Biochemist: The target is an SIS domain-containing protein from Lactococcus garvieae: MEYFAEKINLSNNIFIIGLGLTKPIAEYISKRLYQLDRASTYVSESHMLDLLPNLARRGDLIIFISESGETKSLLNCAQKVGQTGAVLLSITNSQHNTLNHSMHMSLTSQMPENHFHNYDITSRVFQMALLDLILDIYLNKYLKNLS

The starting minibinder is: HHIPKTPLELAEWLYDTYKDNPEIRIFVNIGEDGPGSEEGVKEVDREELLELLEDRIERLKAEQ

Here is the predicted structure of the unmutated complex.
């Protein structure tokens, strides 16, 4: 968890990527970063994702939020932005997924699908809650200790 | 229908969900020399994460 917070602290621009059902999570985390005085760009549509390799630069942080880690547009984006020198980080719900092969860092939560009512909602709220925990670590380690 | 919307609500939701479902496993991988090494995969310790969440919840309640 602390390594994720460290990358947030060291980054210039932050891009948060979440498509479909993950879109509200990306938007929430972007708003939370603004409350911490960190501007970020959330990308929630696939056609906007095609532009990201032209915008990302060395020193940037790209956070991919995905359930399966197998969404083809995310995989294509990750391979292209991997050539920019940006740091790539993923949050997924599948341990051995293709997206993680392109990541410098990954956080994976394995949740047995058959144990949860409304797995689709629960698994995504779990990702949001883990990301918010990382932001709390960032706040307490890097922002409050600078006073 | 209420989705957790505040840091405290998210922290309490995460704690309850993680504590009540021992089948949930969390893994971290940090590729020091580049993307994709599975040899660096580490499972997050349940007791350590639950303690971290308890401390965070106490702190957030004190800030209200």
């Amino acid at each position: 968890m602390e390594y994720f917070a460290e990358k947030i602290n060291l980054s210039n621009n932050i891009f948060i990527i979440g498509l479909g059902l993950t879109k509200p999570i990306a938007e929430y985390i972007s708003k939370r970063l603004y409350q911490l005085d960190r501007a970020s760009t959330y990308v929630s549509e696939s056609h906007m994702l095609d532009l990201l390799p032209n915008l990302a630069r060395r020193g940037d942080l790209i956070i991919f939020i995905s359930e399966s880690g197998e969404t083809k547009s995310l995989l294509n984006c990750a391979q292209k932005v991997g050539q920019t020198g940006a740091v790539l980080l993923s949050i997924t719900n599948s341990q051995h997924n293709t997206l993680n092969h392109s990541m410098h860092m990954s956080l994976t939560s394995q949740m047995p699908e058959n144990h949860f009512h409304n797995y689709d909602i629960t698994s995504r709220v779990f990702q949001m809650a883990l990301l918010d925990l990382i932001l709390d670590i960032y706040l307490n380690k890097y922002l409050k200790n600078l006073s | 229908h209420h989705i957790p919307k505040t840091p405290l609500e998210l922290a309490e939701w995460l704690y309850d969900t993680y504590k009540d479902n021992p089948e949930i496993r969390i893994f971290v991988n940090i590729g020091e020399d580049g993307p994709g090494s599975e040899e660096g995969v580490k499972e997050v310790d349940r007791e350590e994460l639950l303690e971290l969440l308890e401390d965070r919840i106490e702190r957030l309640k004190a800030e209200q």

Where does it sit?

Structural biologist: Its strand pairs with the target's strand around S106, T108 and Q110. Its first helix lies on a hydrophobic patch including the target's V125, F126 and A129, while its second reaches the target's L133, D132 and D136. Every structure and binding outcome here is computed, not measured.

Biochemist: Each step changes the incumbent, the best binder so far. Determine whether binding rises after G36E.

Structural biologist: No, it is predicted to stay flat. This loop glycine only grazes the target's N100, H101 and M103, and glutamate finds no stable partner. We keep glycine.

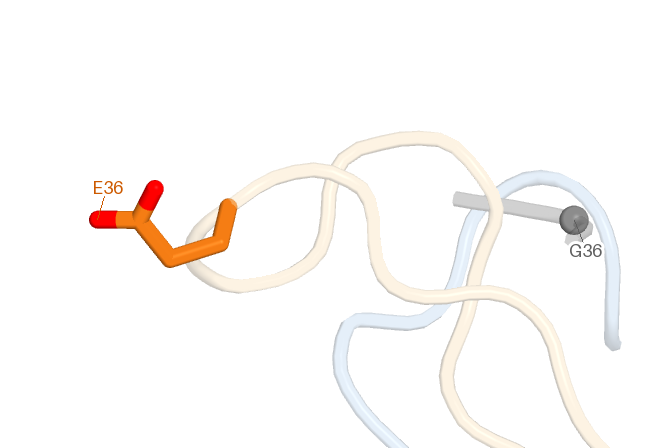
G36E, with the old binder overlaid on the new pose, old residue gray and new orange; target residues, blue in other close-ups, are too distant to draw. Dashes in these pictures mark polar contacts in a single prediction; the discussion ignores those that don't recur across predictions.

Biochemist: True or false: the W13F variant binds less tightly than the incumbent.

Structural biologist: False; it is predicted to bind more tightly. In the first helix, phenylalanine meets the same target residues as tryptophan: T122, V125 and F126. The binder's L14 also reaches the target's L133, and its G36 gains a backbone hydrogen bond to the target's H101, though some contacts elsewhere lapse. The smaller ring may let the helix settle better. W13F joins the incumbent.

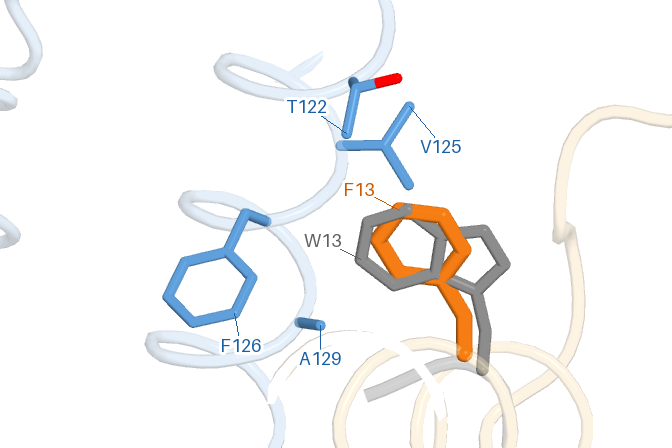
W13F beside target residues T122, V125, F126 and A129.

Biochemist: Is binding better after Y18F, or not?

Structural biologist: Not better; the prediction is unchanged. This first-helix tyrosine rests against the target's F126, while phenylalanine only brushes it. Neither the hydroxyl nor that contact seems decisive. Tyrosine stays.

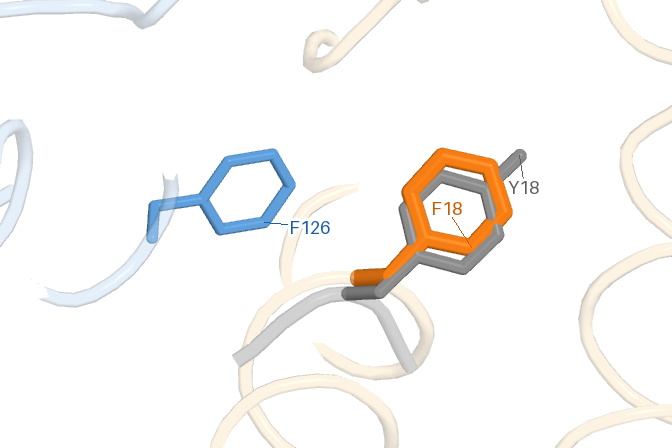
Y18F beside the target's F126.

Biochemist: Does the L14V variant bind more tightly than the incumbent?

Structural biologist: No; predicted binding is weaker. From the first helix, leucine spans the target's F126, A129, L130 and L133. Valine picks up the target's V125 but loses L130 and L133, and the binder's F13 leaves the target's F126. Valine is probably too short, and its branched shape also suits helices less well. Leucine stays.

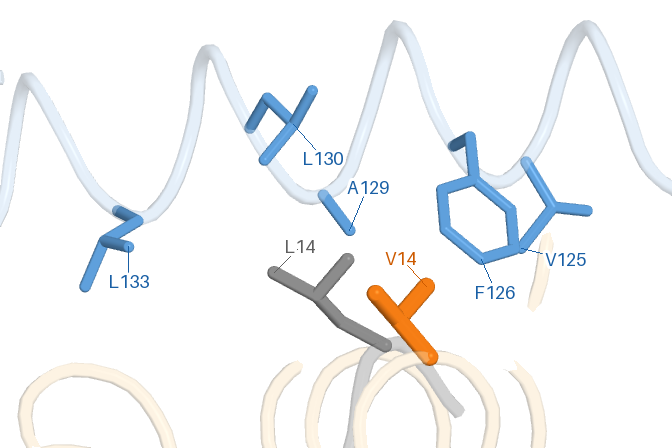
L14V among target residues V125, F126, A129, L130 and L133.

Biochemist: Determine whether binding rises after V28I.

Structural biologist: No, it stays level in the model. This strand valine touches the target's F4. Isoleucine adds the target's M1 and L107, but more contact brings no evident benefit, so we retain valine.

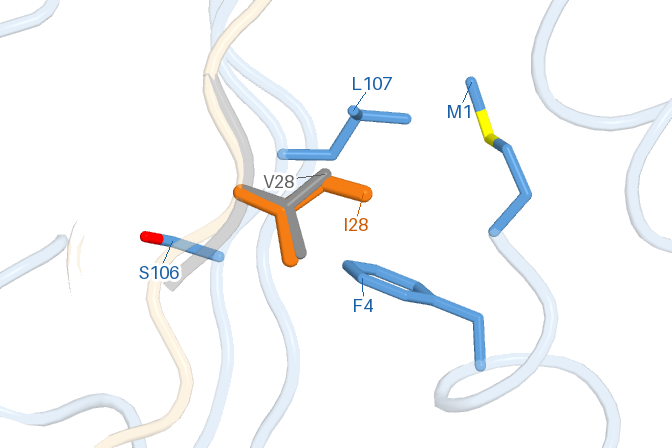
V28I near target residues M1, F4, S106 and L107.

Biochemist: True or false: L10K weakens binding.

Structural biologist: True, the prediction is weaker. This first-helix leucine nestles against the target's Y28, M128, A129 and D132. Lysine hydrogen-bonds to that tyrosine but loses A129, and forms no salt bridge with D132. Putting a charge into this largely nonpolar pocket probably costs more than the hydrogen bond repays. We keep leucine.

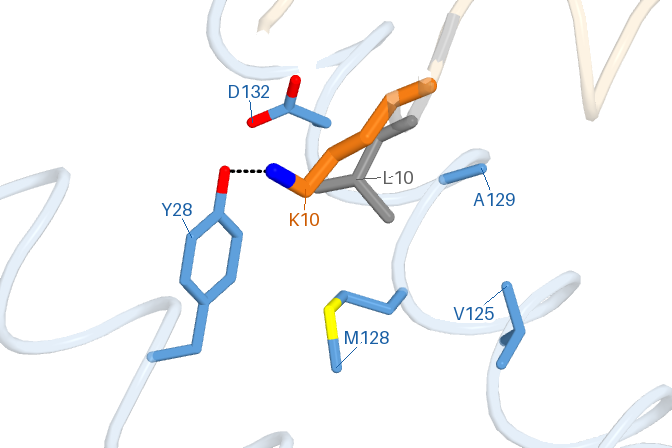
L10K among target residues Y28, V125, M128, A129 and D132.

Biochemist: Is binding better after G31Y, or not?

Structural biologist: Not better; it is modelled as about equal. Just past the binder's strand, glycine skims the target's H104. Tyrosine lies against that histidine and makes a backbone hydrogen bond with it, but the binder's V28 loses the target's F4. These may offset each other. Glycine remains.

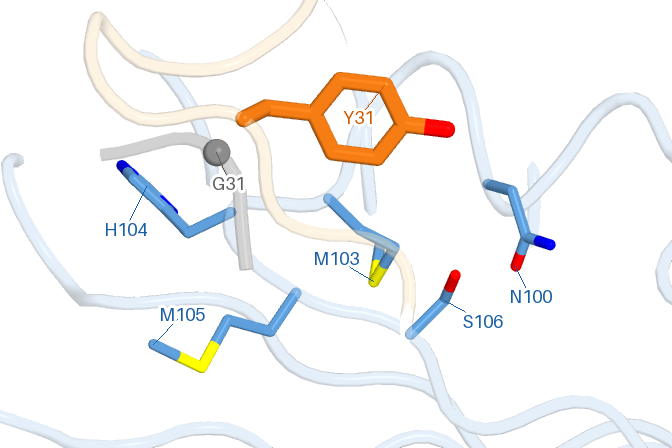
G31Y near target residues N100, M103, H104, M105 and S106.

Biochemist: Does R56K make the binder hold more tightly?

Structural biologist: No, predicted binding is essentially unchanged. From the second helix, arginine forms salt bridges with the target's D132 and D136 and touches L133. Lysine keeps the D132 bridge and hydrogen-bonds to that residue's backbone, so the D136 bridge looks dispensable. Arginine stays.

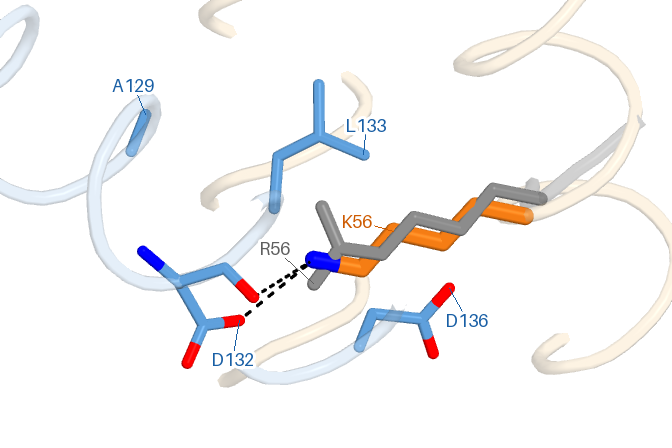
R56K near target residues A129, D132, L133 and D136.

Biochemist: Determine whether binding rises after T17M.

Structural biologist: No, it is expected to stay flat. This first-helix threonine touches the target's F116 and F126. Methionine also reaches the target's T122, but the binder's F13 loses that same contact, which looks like a simple trade. We keep threonine.

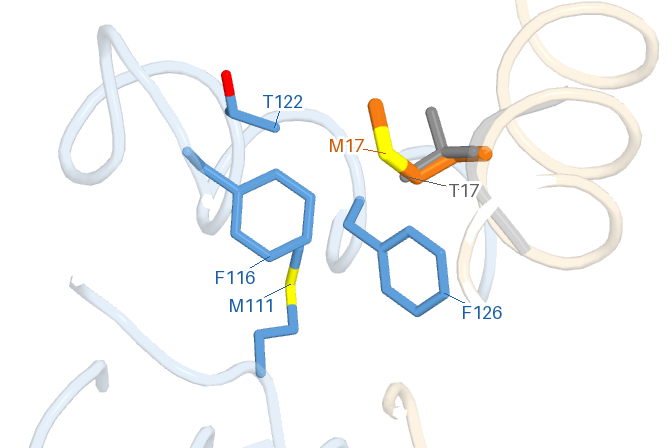
T17M among target residues M111, F116, T122 and F126.

Biochemist: True or false: F13M with F27Y binds less tightly than the incumbent.

Structural biologist: True, and by a large predicted margin. Methionine 13 keeps the target's V125 but loses T122 and F126. On the binder's strand, tyrosine 27 preserves the backbone pairing with the target's T108, touches Q95 and adds a hydrogen bond to Q110. Losing the ring at 13 is the likelier cause, but the changes come together, so that is uncertain. Neither is kept.

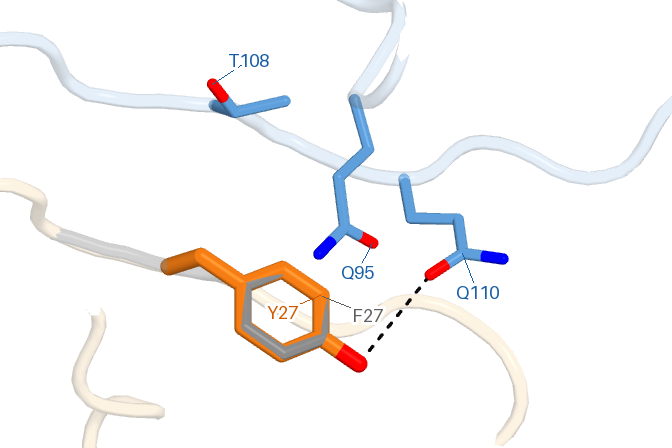
F27Y beside target residues Q95, T108 and Q110.

Biochemist: Is binding better after E23D, or not?

Structural biologist: Not better; the computed result is about the same. In the loop before the binder's strand, glutamate touches the target's H115, and aspartate touches P112 as well. Either acid appears to fit, and glutamate stays.

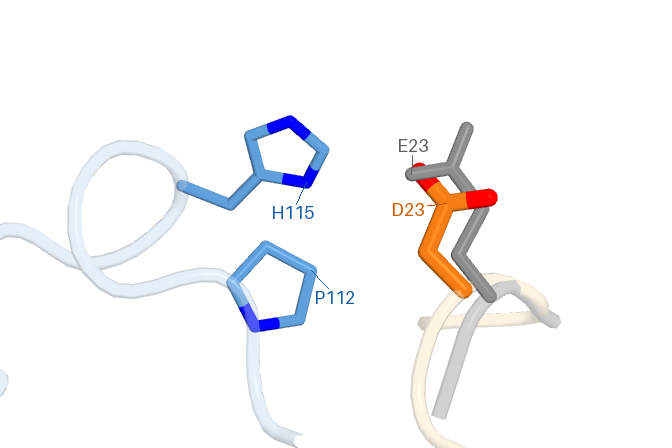
E23D beside target residues P112 and H115.

Biochemist: Does P7R with T17V bind more tightly than the incumbent?

Structural biologist: No, predicted binding hardly moves. Proline 7, early in the first helix, has little contact. Arginine forms a salt bridge with the target's D136 but also lies against the target's R32, where repulsion may cancel the gain. Valine 17 meets the target's F116 and F126, just as threonine does. Both are set aside.

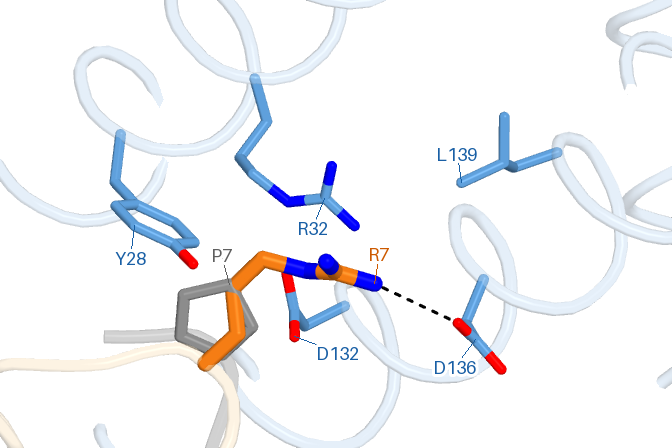
P7R near target residues Y28, R32, D132, D136 and L139.

Biochemist: Determine whether binding rises after P35L with G36V.

Structural biologist: Yes, it is predicted to rise. In the loop after the binder's strand, leucine 35 keeps proline's contacts with the target's S102 and H104 and adds M103. Glycine 36 offers only backbone hydrogen bonds, to the target's H101 and M103. Valine keeps the latter and lies against N100, M103, H104 and M105. Added nonpolar packing plausibly helps, though neither change can be credited alone. Both enter the incumbent.

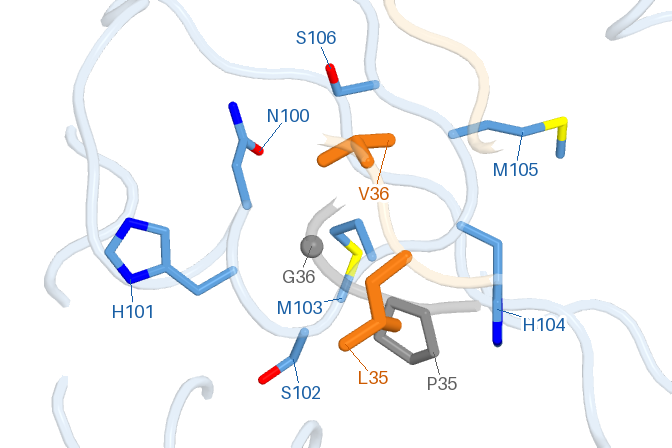
P35L and G36V along target residues N100 through S106.

Biochemist: True or false: the L49F variant binds less tightly than the incumbent.

Structural biologist: False; the model has it binding more tightly. This second-helix leucine scarcely reaches the target's L133. Phenylalanine contacts both L133 and the target's M1, although the binder's L53 loses L133. The larger ring seems to fill a gap between these hydrophobic side chains. L49F is carried forward.

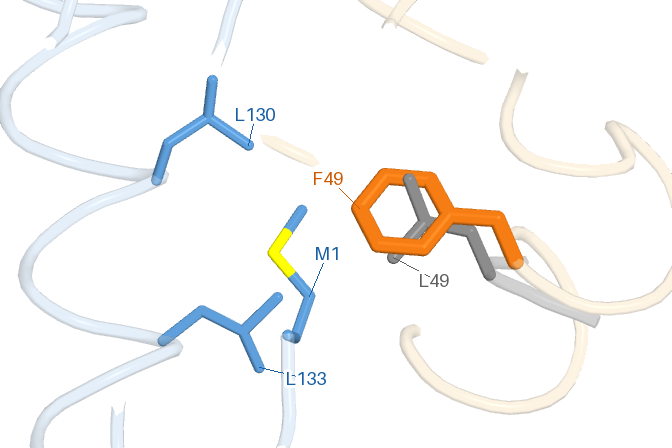
L49F near target residues M1, L130 and L133.

Biochemist: Is binding better after V28M, or not?

Structural biologist: Not better; the prediction is level. Methionine keeps valine's contact with the target's F4 and adds M1. As with isoleucine, extra bulk on this part of the strand seems merely tolerated. Valine stays.

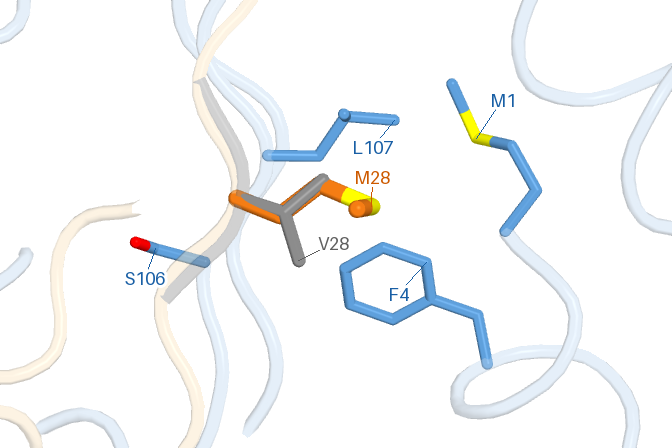
V28M near target residues M1, F4, S106 and L107.

Biochemist: Does F27L with F49I bind more tightly than the incumbent?

Structural biologist: No; binding is predicted to weaken. Leucine 27 retains the backbone bond to the target's T108 but loses the ring's packing against Q95, T108 and Q110. Isoleucine 49 only grazes the target's M1 and L133, which phenylalanine covers. Either loss could be responsible, and both rings stay.

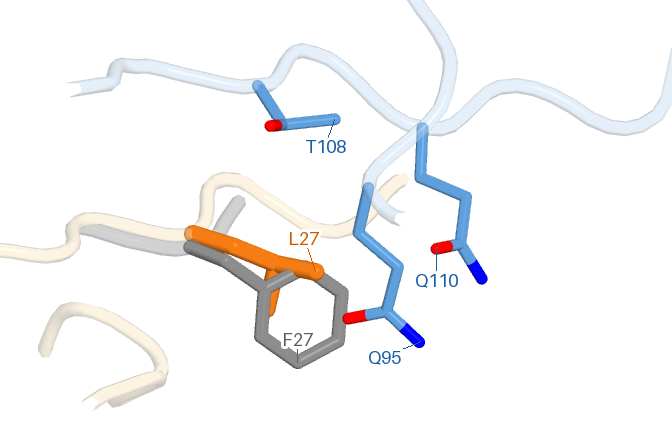
F27L beside target residues Q95, T108 and Q110.

Biochemist: Determine whether binding rises after E23F with G34Y.

Structural biologist: No, predicted binding falls sharply. In the incumbent, glutamate 23 touches the target's P112 and hydrogen-bonds to H115, while loop glycine 34 skims the target's H104. The variant cannot be placed reliably on the target, so there are no new contacts to explain the fall. Neither change is kept.

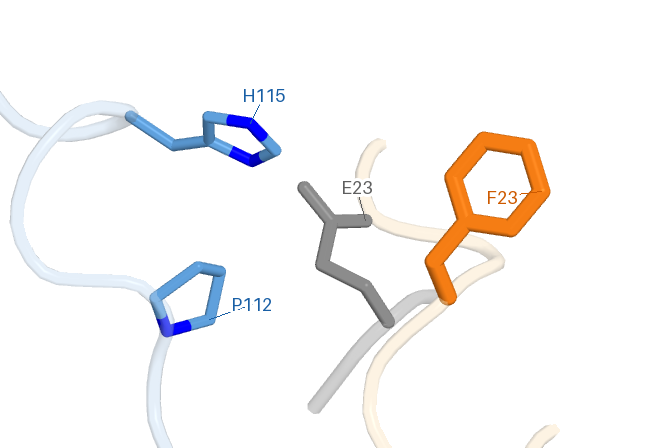
E23F, overlaid on the earlier design's pose, beside target residues P112 and H115.

Biochemist: True or false: I30V with R56T weakens binding.

Structural biologist: False; predicted binding is roughly equal. On the strand, valine 30 keeps isoleucine's contacts with the target's Y3 and M105. Threonine 56 gives up arginine's salt bridges to the target's D132 and D136, again suggesting that these contribute little, although the paired change could mask a cost. The incumbent stands.

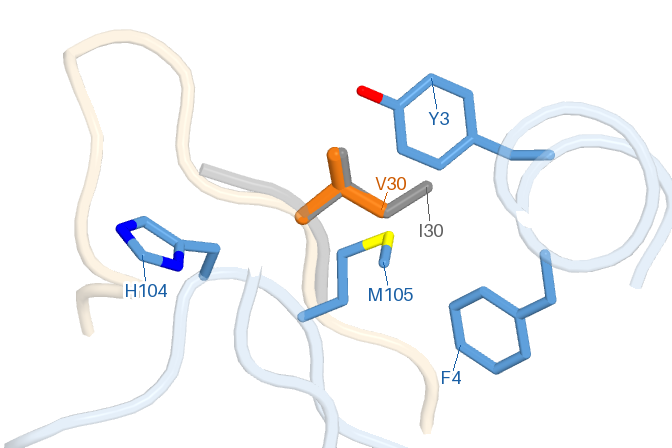
I30V near target residues Y3, F4, H104 and M105.

Biochemist: Is binding better after L14V in the present incumbent, or not?

Structural biologist: Not; it is predicted to be far worse. Valine again trades the target's L130 and L133 for V125. The binder's L10 loses the target's Y28, and its F13 loses the target's F126. That repeated pattern suggests leucine helps seat the whole first helix, and it stays.

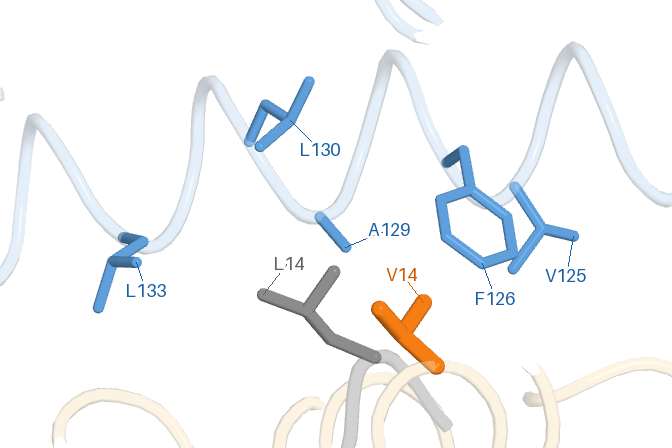
L14V among target residues V125, F126, A129, L130 and L133.

Biochemist: Which design is best overall?

Structural biologist: The one carrying W13F, P35L, G36V and L49F. It has a confidently modelled interface and is predicted to bind far better than the start: HHIPKTPLELAEFLYDTYKDNPEIRIFVNIGEDGLVSEEGVKEVDREEFLELLEDRIERLKAEQ

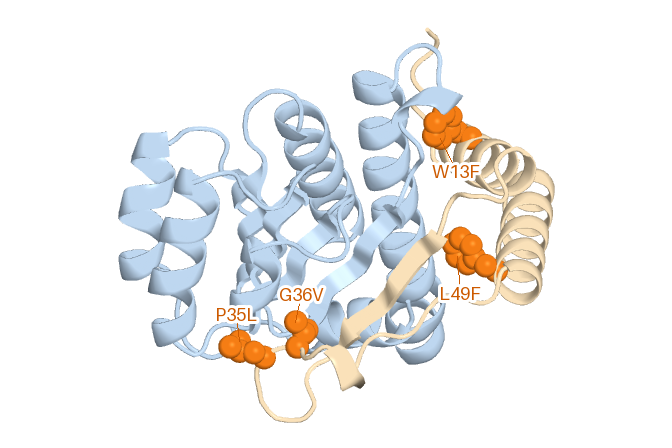
The final complex, with the target pale blue, the binder pale orange and side chains that differ from the start as orange spheres.

Biochemist: What does this target want from a binder?

Structural biologist: The predictions favor a paired strand backed by well-fitted hydrophobic side chains. On the first helix, that means leucine at 10, phenylalanine at 13 and leucine at 14, covering the target's surface from V125 to L133. They also favor phenylalanine at 49 against the target's M1 and L133, and leucine 35 with valine 36 along its loop around M103. Phenylalanine at 27 is a reasonable choice, though it never changes alone.

Binder positions 17, 18, 28, 31 and 56 tolerate the substitutions tried, without predicted gain. The predictions argue against lysine at 10, valine at 14, and the pairs F13M with F27Y, F27L with F49I, and E23F with G34Y. Close nonpolar fit appears to matter more here than added salt bridges.